A nanobody against an EthD family reductase: which mutations help?

The target is an EthD family reductase from Candidatus Bathyarchaeota, and the binder is a nanobody, numbered straight along the chain shown.
Target sequence: MPTVFVLSKLRPGVDPKKYEKWVQEYDYPTSKKLKSIIHYRAYKVKGALEGEPEYSYIEHIYVTDIEEYKKDLSTSVAKELLKQWSSFIGEAKVLFTEVIE
Starting nanobody, the first baseline: QVQLQESGGGLVQAGGSLRLSCAASGRTYGINAMGWFRQAPGKEREFVTAIQLISDDTNYADSVKGRFTISRDNAKNTAYLQMNSLKPEDTAVYYCAGGGFLLDDDEGDVRYWGQGTQVTVSS

Computed backbone of the complex, before any changes:
């Protein structure tokens, strides 16, 4: 099953509580409108085994197909979502993966 | 950090063509959109075009639609701007921009700027 992981951290000065509220109230409901997304959950990083974690959030996105996911990103719904998301996020790394069965 | 290096600017007659390149180097995985802005003398910098690096979706300012084409080579971390049917009003310094996810006429998503390359279109 194709899976997208997004590792991210906030822009300097962004309140984590405001971002997390936006995730719950806008990001999750809006992501459900995207046909390629089977399941999506965001995770707050609480720490690392050693040192400070490099990223503060991990998004775990199960998709029907990577190419269908890329097409969804071009829709007006996804563009608005990404614009708002980008206002909170300073750096992100997007990984395309598949499950090792 | 990320560095953006533009190339391909120069002098061209009206009706001519130029191809700009922007190579990104350094820790580039934080850039998911690339594009160009331009600034003519005495004017504010304006959006020209961008490409979303995940979806390949493109966006163009109305003034360049049909004449300019943005593309990219992901293996080289490079974006290209093909500029055709150039007009004197296209004369400007062209700045490559690297953005978080979506570049548009709002510079708020720009994370990195290039140094600029001069494009001059003579009549």
């Amino acid at each position: 099953m194709p899976t997208v992981f997004v590792l991210s951290k906030l822009r300097p000065g962004v309140d984590p509580k405001k971002y997390e509220k936006w995730v719950q109230e806008y990001d999750y409901p809006t992501s459900k409108k995207l046909k390629s997304i089977i399941h999506y959950r965001a995770y707050k990083v609480k720490g690392a085994l050693e040192g400070e974690p490099e990223y503060s959030y991990i998004e775990h996105i199960y998709v029907t197909d990577i190419e269908e996911y890329k097409k969804d990103l071009s829709t007006s719904v996804a563009k608005e979502l990404l614009k708002q998301w980008s206002s909170f996020i300073g750096e992100a790394k997007v990984l395309f993966t598949e499950v090792i069965e | 950090q990320v560095q953006l290096q533009e190339s391909g600017g120069g002098l061209v007659q009206a009706g001519g063509s130029l191809r700009l390149s922007c190579a990104a180097s350094g820790r580039t995985y934080g850039i998911n959109a690339m594009g160009w802005f331009r600034q003519a003398p005495g004017k504010e910098r304006e959006f020209v075009t961008a490409i979303q690096l995940i979806s390949d979706d493109t966006n163009y300012a109305d003034s360049v639609k049909g004449r300019f084409t943005i593309s990219r080579d992901n293996a080289k971390n490079t974006a290209y701007l093909q500029m055709n049917s150039l007009k004197p009003e296209d004369t400007a310094v062209y700045y490559c921009a690297g953005g978080g996810f979506l570049l548009d006429d709002d510079e708020g998503d720009v994370r990195y700027w290039g140094q600029g390359t001069q494009v001059t279109v003579s009549s």
Every structure and every change in binding below is computed, by a model judging predicted interfaces; nothing has been measured.

Problem: In CDR1, Y29 of the binder hydrogen-bonds to target E54 and packs against target K93. In CDR3, L102 lies against target K83. A mutant carries Y29→F and L102→N. Is it worse at binding than the baseline?

Solution: Yes, it is predicted to be worse, so the baseline stays. The model settles on no clear placement for either new side chain. F29 lacks the hydroxyl of tyrosine and N102 is less greasy than leucine, so either loss may contribute; the pair cannot be separated.

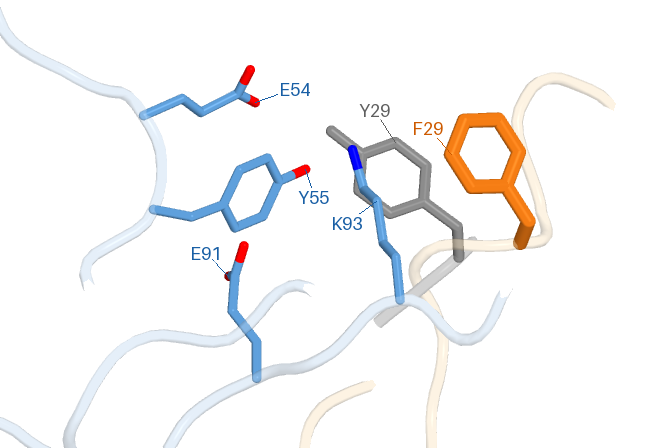
Close-up of Y29→F with target residues E54, Y55, E91 and K93; the old side chain is gray, the new one orange and the target's residues blue. The close-ups each come from a single predicted structure, whose polar contacts are dashed; the description keeps to bonds found in a majority of the models.

Problem: R111, in CDR3, sits near target R11, a like charge, while its side chain hydrogen-bonds to the backbone of target S86, I89 and G90. Choose one label for R111→F: beneficial, detrimental or neutral.

Solution: Neutral, by prediction, and the baseline is kept. F111 packs on target G90, and binder L102 gains packing on target L82. In exchange, D104 loses its salt bridge with target K83 and D109 its hydrogen bond to target S86. Perhaps shedding a like charge and gaining greasy contact offsets the lost polar bonds.

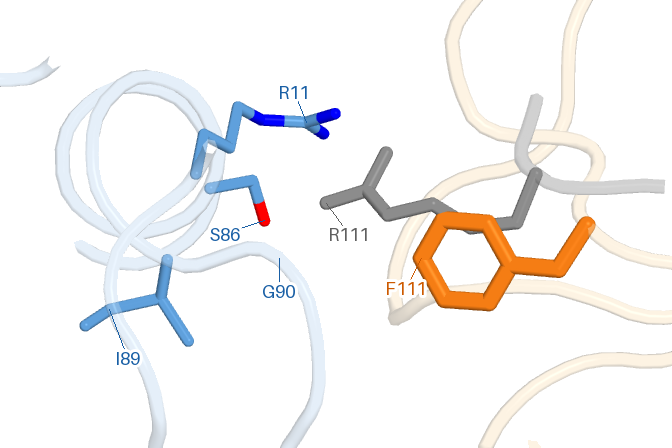
Close-up of R111→F with target residues R11, S86, I89 and G90.

Problem: I54 in CDR2 packs on target L73 and V94, and F101 in CDR3 packs on target L82, W85 and V94. What is the double mutation I54→R, F101→D likely to do to binding?

Solution: Likely diminish it, the model says, and the baseline does not change. Neither R54 nor D101 gets a confident position. Both mutations put a charge where a greasy side chain had met mostly greasy target residues, which probably costs packing. Which one hurts more is unknown.

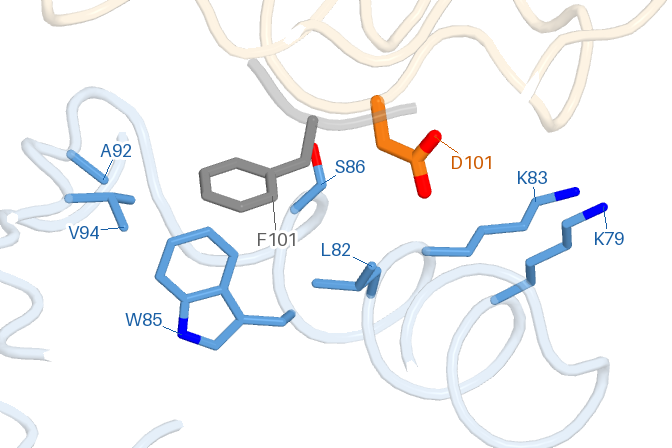
F101→D laid onto the earlier design's pose, with target residues K79, L82, K83, W85, S86, A92 and V94.

Problem: Y29 is mutated again, this time to L, together with G108→K in CDR3. Y29 still bonds to target E54 and packs on target K93; the backbone of G108 hydrogen-bonds to target R11. Does the pair raise, lower or preserve binding to the target?

Solution: It lowers it, according to the prediction, and the baseline holds. The new side chains are not placed with any confidence. Leucine cannot make tyrosine's hydrogen bond, and K108 brings a positive charge close to target R11, so both are plausible culprits.

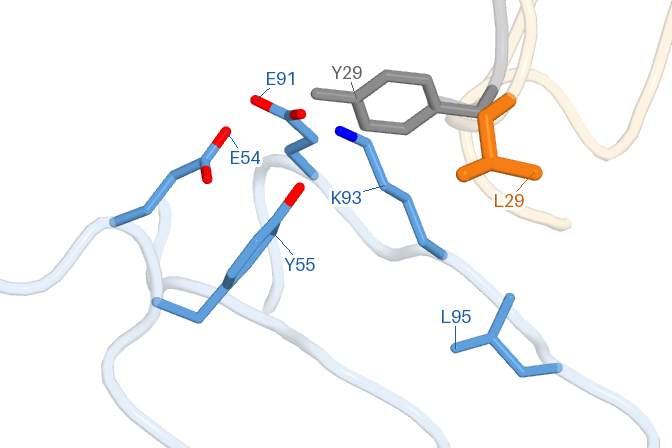
Close-up of Y29→L with target residues E54, Y55, E91, K93 and L95.

Problem: Four mutations come together: N32→E, S55→R, D104→I and D109→L. N32 only grazes target A92 and V94, and S55 has similarly light contact with target K70, L73 and S74. D104 forms a salt bridge with target K83; D109 forms one with target R11 and a hydrogen bond to target S86. If this mutant were built, would it beat the baseline?

Solution: Probably not; it is expected to fall short, and the baseline remains. None of the four new residues has a reliable modelled position. One likely factor is charge: two acids that pair with basic target residues are gone, and R55 adds a positive charge near target K70. The four effects cannot be untangled.

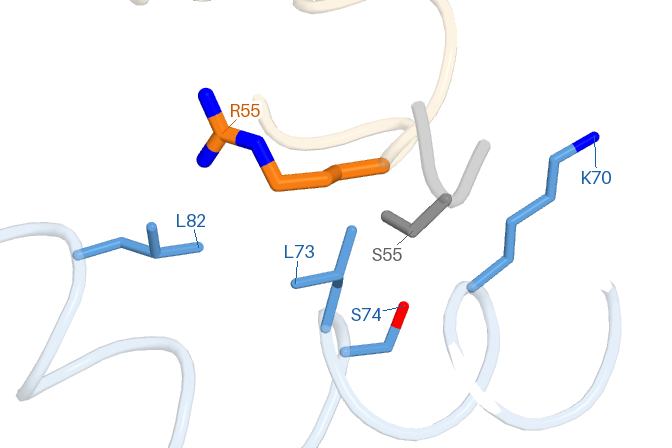
Close-up of S55→R with target residues K70, L73, S74 and L82.

Problem: I54 is now mutated alone, to T. In the baseline it packs on target L73 and V94. Is the I54→T mutant the weaker binder of the two?

Solution: Yes, it is predicted to be worse, and I54 stays in the baseline. T54 has no dependable placement in the model. Threonine is close to isoleucine in shape but smaller and more polar, so the likely loss is greasy contact. As the only mutation here, it carries the whole effect.

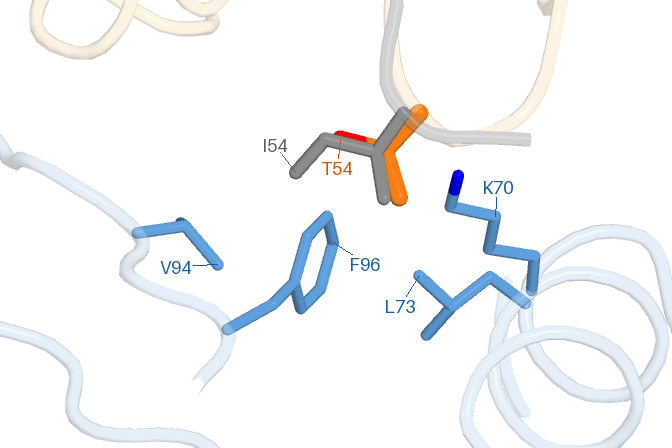
Close-up of I54→T with target residues K70, L73, V94 and F96.

Problem: Another mutant combines Y29→S, G30→F, N32→F and D57→E. Y29 bonds to target E54 and packs on target K93. G30 lightly touches target E91 and A92, as N32 does target A92 and V94. D57 packs on target S74 and forms a salt bridge with target K79. Beneficial, detrimental or neutral?

Solution: Beneficial, by prediction; all four mutations enter the baseline. F32 now packs on target W85, S86, I89 and A92, while F30 packs on target G90 and E91. S29 hydrogen-bonds to target E91 and pairs backbone to backbone with target A92. E57 keeps D57's contacts. Some CDR3 contacts are lost, including G108's bond to target R11. The aromatic surface of F32 is a likely contributor, but the set is not separated.

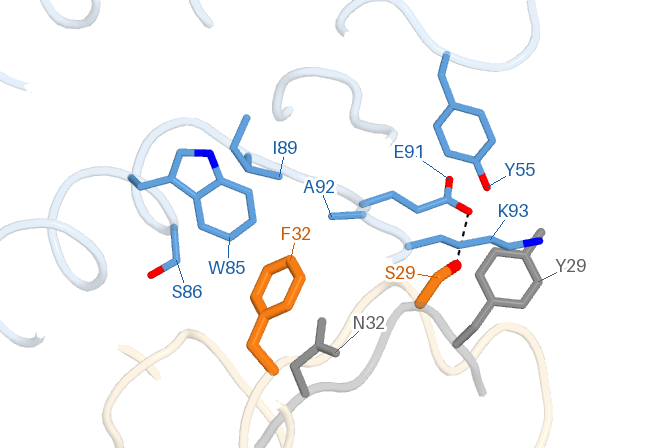
Close-up of Y29→S and N32→F with target residues Y55, W85, S86, I89, E91, A92 and K93.

Problem: From this new baseline, F30→S is paired with G108→S. F30 packs on target G90 and E91; G108 no longer has a steady contact with the target. What are the two likely to do to binding?

Solution: Likely enhance it, in the model's view, so both join the baseline. S30 merely brushes target G90 and E91, and S108 still has no steady contact. Elsewhere, Q52 gains packing on target L82 and F101 on target K83, while D109 loses a salt bridge with target K83. The contacts do not clearly explain the gain, though F30's bulk seems dispensable.

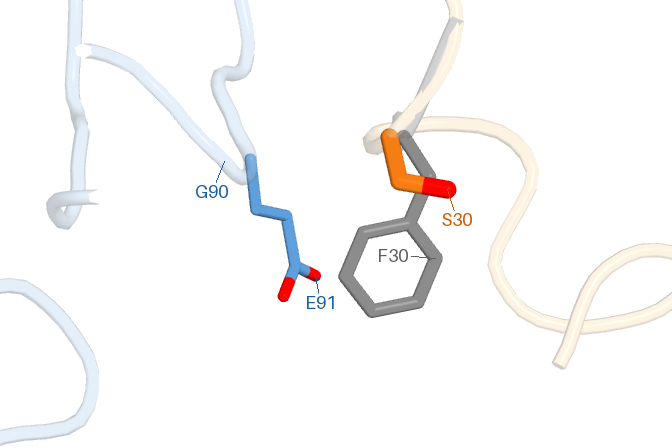
Close-up of F30→S with target residues G90 and E91.

Problem: Take F32→N with I54→L. F32 packs on target W85, S86, I89, E91 and A92, and I54 currently packs on target W85. Does this mutant raise, lower or preserve binding?

Solution: It lowers it, and by a large margin in the prediction. The baseline keeps F32 and I54. Neither replacement is confidently placed. Asparagine is small and polar, so it probably cannot replace the broad contact of the phenyl ring; what I54→L adds is unclear.

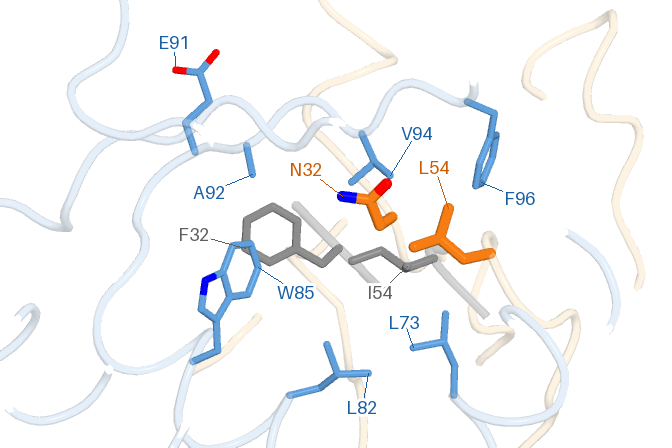
Close-up of F32→N and I54→L with target residues L73, L82, W85, E91, A92, V94 and F96.

Problem: Now S29→A, F32→L, D56→M and F101→E are made together. S29 bonds to target E91 and A92 and packs on target K93. F32 covers target W85 and its neighbors, D56 has no steady contact, and F101 packs on target K79, L82 and K83. Assuming this mutant were built, would it beat the baseline?

Solution: Probably not; it is predicted to fall far short, and nothing carries over. The model gives no trustworthy position for any of the four. L32 is greasy but lacks an aromatic ring, and E101 gives up a greasy surface, so either could matter. The blame cannot be divided.

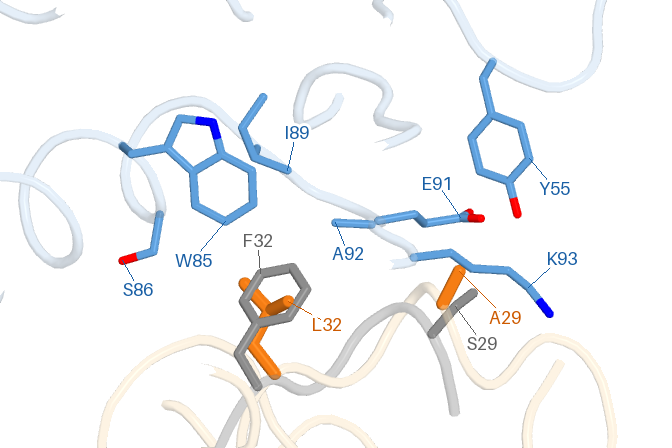
Close-up of F32→L and S29→A with target residues Y55, W85, S86, I89, E91, A92 and K93.

Problem: F101 packs on target K79, L82 and K83. A single mutation, F101→Y, adds a hydroxyl to that ring. Is the mutant worse than the baseline?

Solution: No, it is predicted to be better, and Y101 joins the baseline. Its side chain hydrogen-bonds to the backbone of target L73, its ring still packs on target L82, and its own backbone bonds to target S86. Packing on the two lysines drops away. The likely gain is a polar bond added without giving up the aromatic ring.

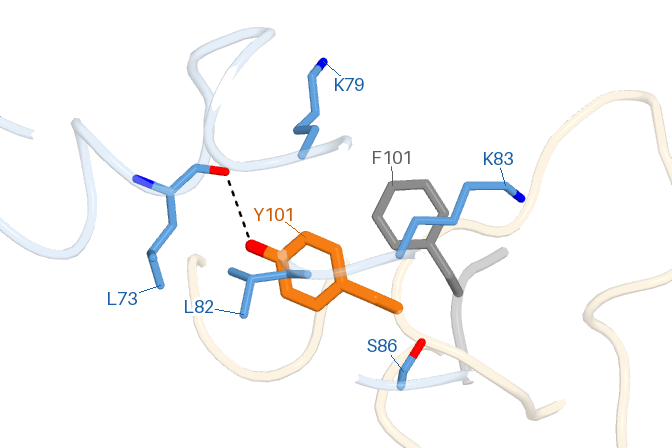
Close-up of F101→Y with target residues L73, K79, L82, K83 and S86.

Problem: The next mutant carries F32→V, L102→V, D109→S and R111→M. F32 packs around target W85, and L102 has no steady contact. D109 forms a salt bridge with target K83, and R111 hydrogen-bonds to the backbone of target S86 and I89, near the like charge of target R11. Which label fits: beneficial, detrimental or neutral?

Solution: Detrimental, and strongly so by prediction; the baseline is unchanged. All four new side chains lack a confident placement. Valine offers far less surface than phenylalanine, and S109 has no charge to pair with target K83. These are likely costs, but the combination hides their shares.

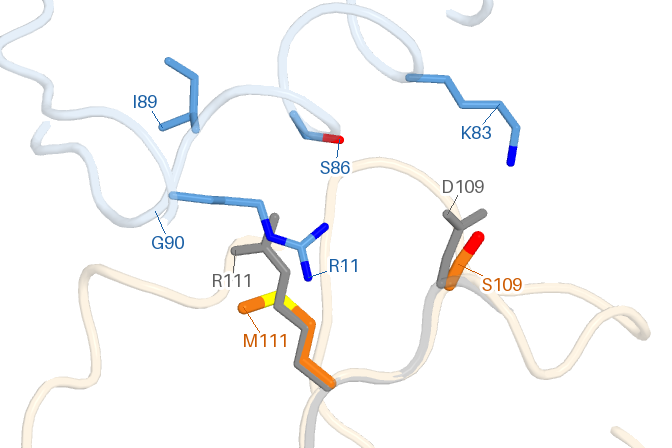
R111→M and D109→S laid onto the earlier design's pose, with target residues R11, K83, S86, I89 and G90.

Problem: G100, in CDR3, has only slight contact with target S86. What is G100→R likely to do to binding?

Solution: Likely diminish it, with a large predicted drop, so G100 stays. The model finds no firm position for R100. Glycine has no side chain, and a long one may simply not fit here.

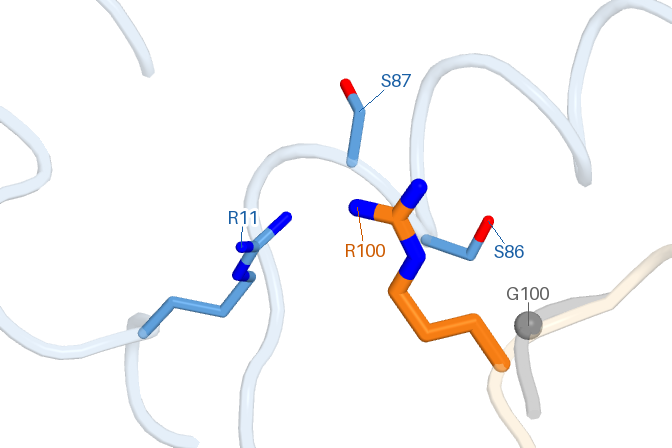
Close-up of G100→R with target residues R11, S86 and S87.

Problem: In CDR2, S55 packs on target L73, while E57 hydrogen-bonds to target S74, packs on target S74 and K79, and forms a salt bridge with K79. Does the pair S55→T, E57→D raise, lower or preserve binding?

Solution: It preserves it, as far as the model can tell, and the baseline keeps S55 and E57. T55 still packs on target L73, and D57 still pairs with target K79, though its contacts with target S74 go. Keeping the acid's charge probably matters more than its length.

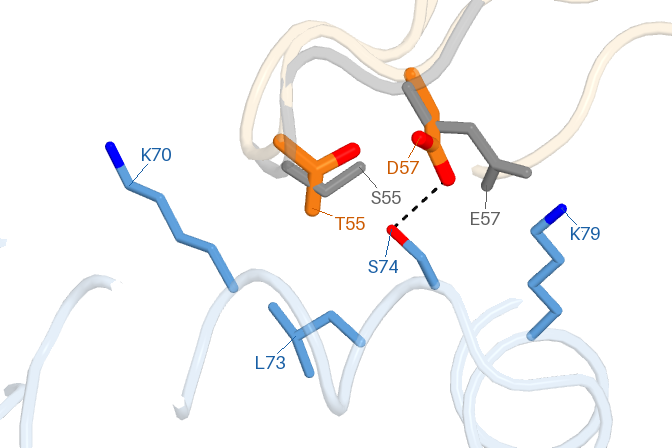
Close-up of S55→T and E57→D with target residues K70, L73, S74 and K79.

Problem: S29→F is combined with Y101→F. S29 pairs backbone to backbone with target A92 and packs on target K93. Y101 bonds to target L73 and S86 and packs on target L82. Would this mutant outdo the baseline?

Solution: Probably not; it is predicted to be worse, and the baseline stands. F29 keeps both contacts of S29. F101 packs on target K79, L82 and K83 but loses both hydrogen bonds. The missing hydroxyl is a plausible reason, though S29→F may also contribute.

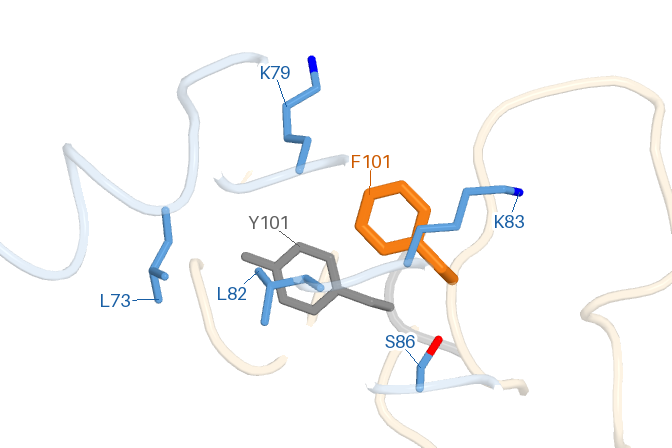
Close-up of Y101→F with target residues L73, K79, L82, K83 and S86.

Problem: Two greasy residues go in together: I54→L and Y101→I. I54 packs on target L73 and V94; Y101 has the bonds and packing just described. Is this mutant worse than the baseline?

Solution: Yes, far worse by prediction, and neither mutation is kept. L54 holds on to target V94 but not L73. I101 packs on target L82 and S86 without either hydrogen bond, and F32 loses its packing on target I89. Losing tyrosine's ring and hydroxyl is a likely part of the cost, but the two mutations are not separated.

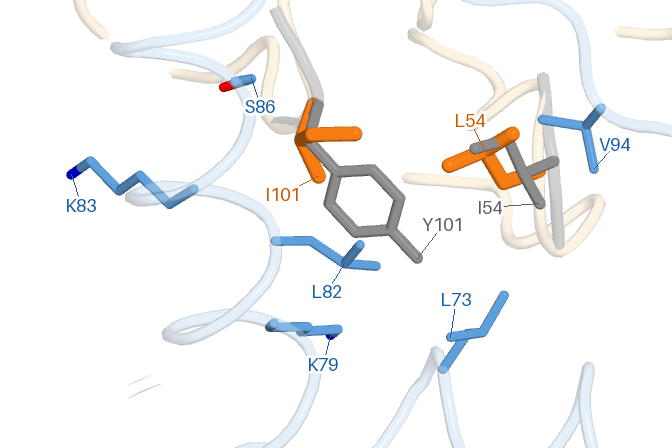
Close-up of Y101→I and I54→L with target residues L73, K79, L82, K83, S86 and V94.

Problem: G100, which just grazes target S86, is mutated to N, a smaller side chain than arginine. Beneficial, detrimental or neutral?

Solution: Detrimental, again by a large predicted margin; G100 remains. N100 does gain a hydrogen bond to target R11, and D56 gains a salt bridge with target K70, while F32 loses packing on target I89. The new bonds do not explain the drop. As with arginine, any side chain here may be too much.

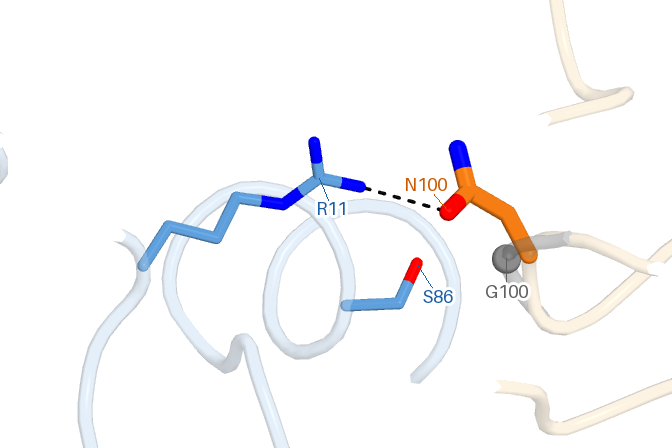
Close-up of G100→N with target residues R11 and S86.

The baseline now standing is the best design overall. It differs from the start by Y29→S, G30→S, N32→F, D57→E, F101→Y and G108→S, and is predicted to bind far better, with moderate confidence in its modelled interface.
Best design: QVQLQESGGGLVQAGGSLRLSCAASGRTSSIFAMGWFRQAPGKEREFVTAIQLISDETNYADSVKGRFTISRDNAKNTAYLQMNSLKPEDTAVYYCAGGGYLLDDDESDVRYWGQGTQVTVSS

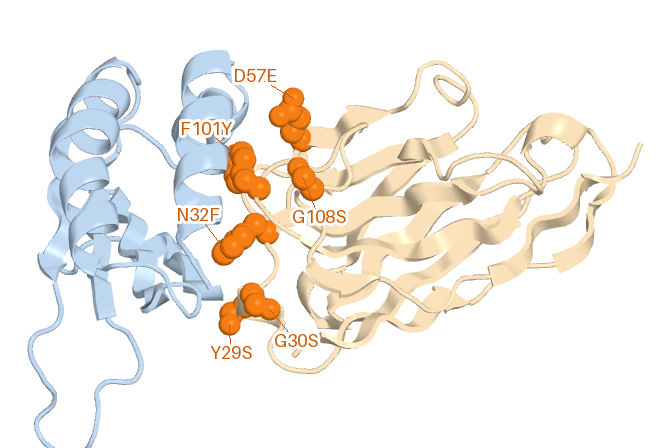
The whole final complex, target pale blue and binder pale orange, with the side chains that differ from the start as orange spheres.

What does this target want from a binder? The predictions favor a large aromatic residue at 32, where F covers target W85, S86, I89, E91 and A92; mutants with N, L or V there all fall far short, though always alongside other mutations. At 101 they favor tyrosine, which combines a ring over target L82 with a bond to the backbone of target L73. Acids there appear only in losing combinations. At 54 they favor isoleucine against target L73 and V94: T alone is worse, and R and L appear only in weaker pairs.

Around these greasy contacts, the target's lysines call for acids. E or D at 57 serves target K79 about equally well, and D109 can pair with target K83. Position 29 is less clear: serine arrives with a gain, while F, L and A come only in weaker combinations. R111 looks replaceable by F, at least in the starting design. The firmest warning concerns G100: the predictions favor leaving it as glycine, since both single mutations there cost a great deal, even when one adds a hydrogen bond.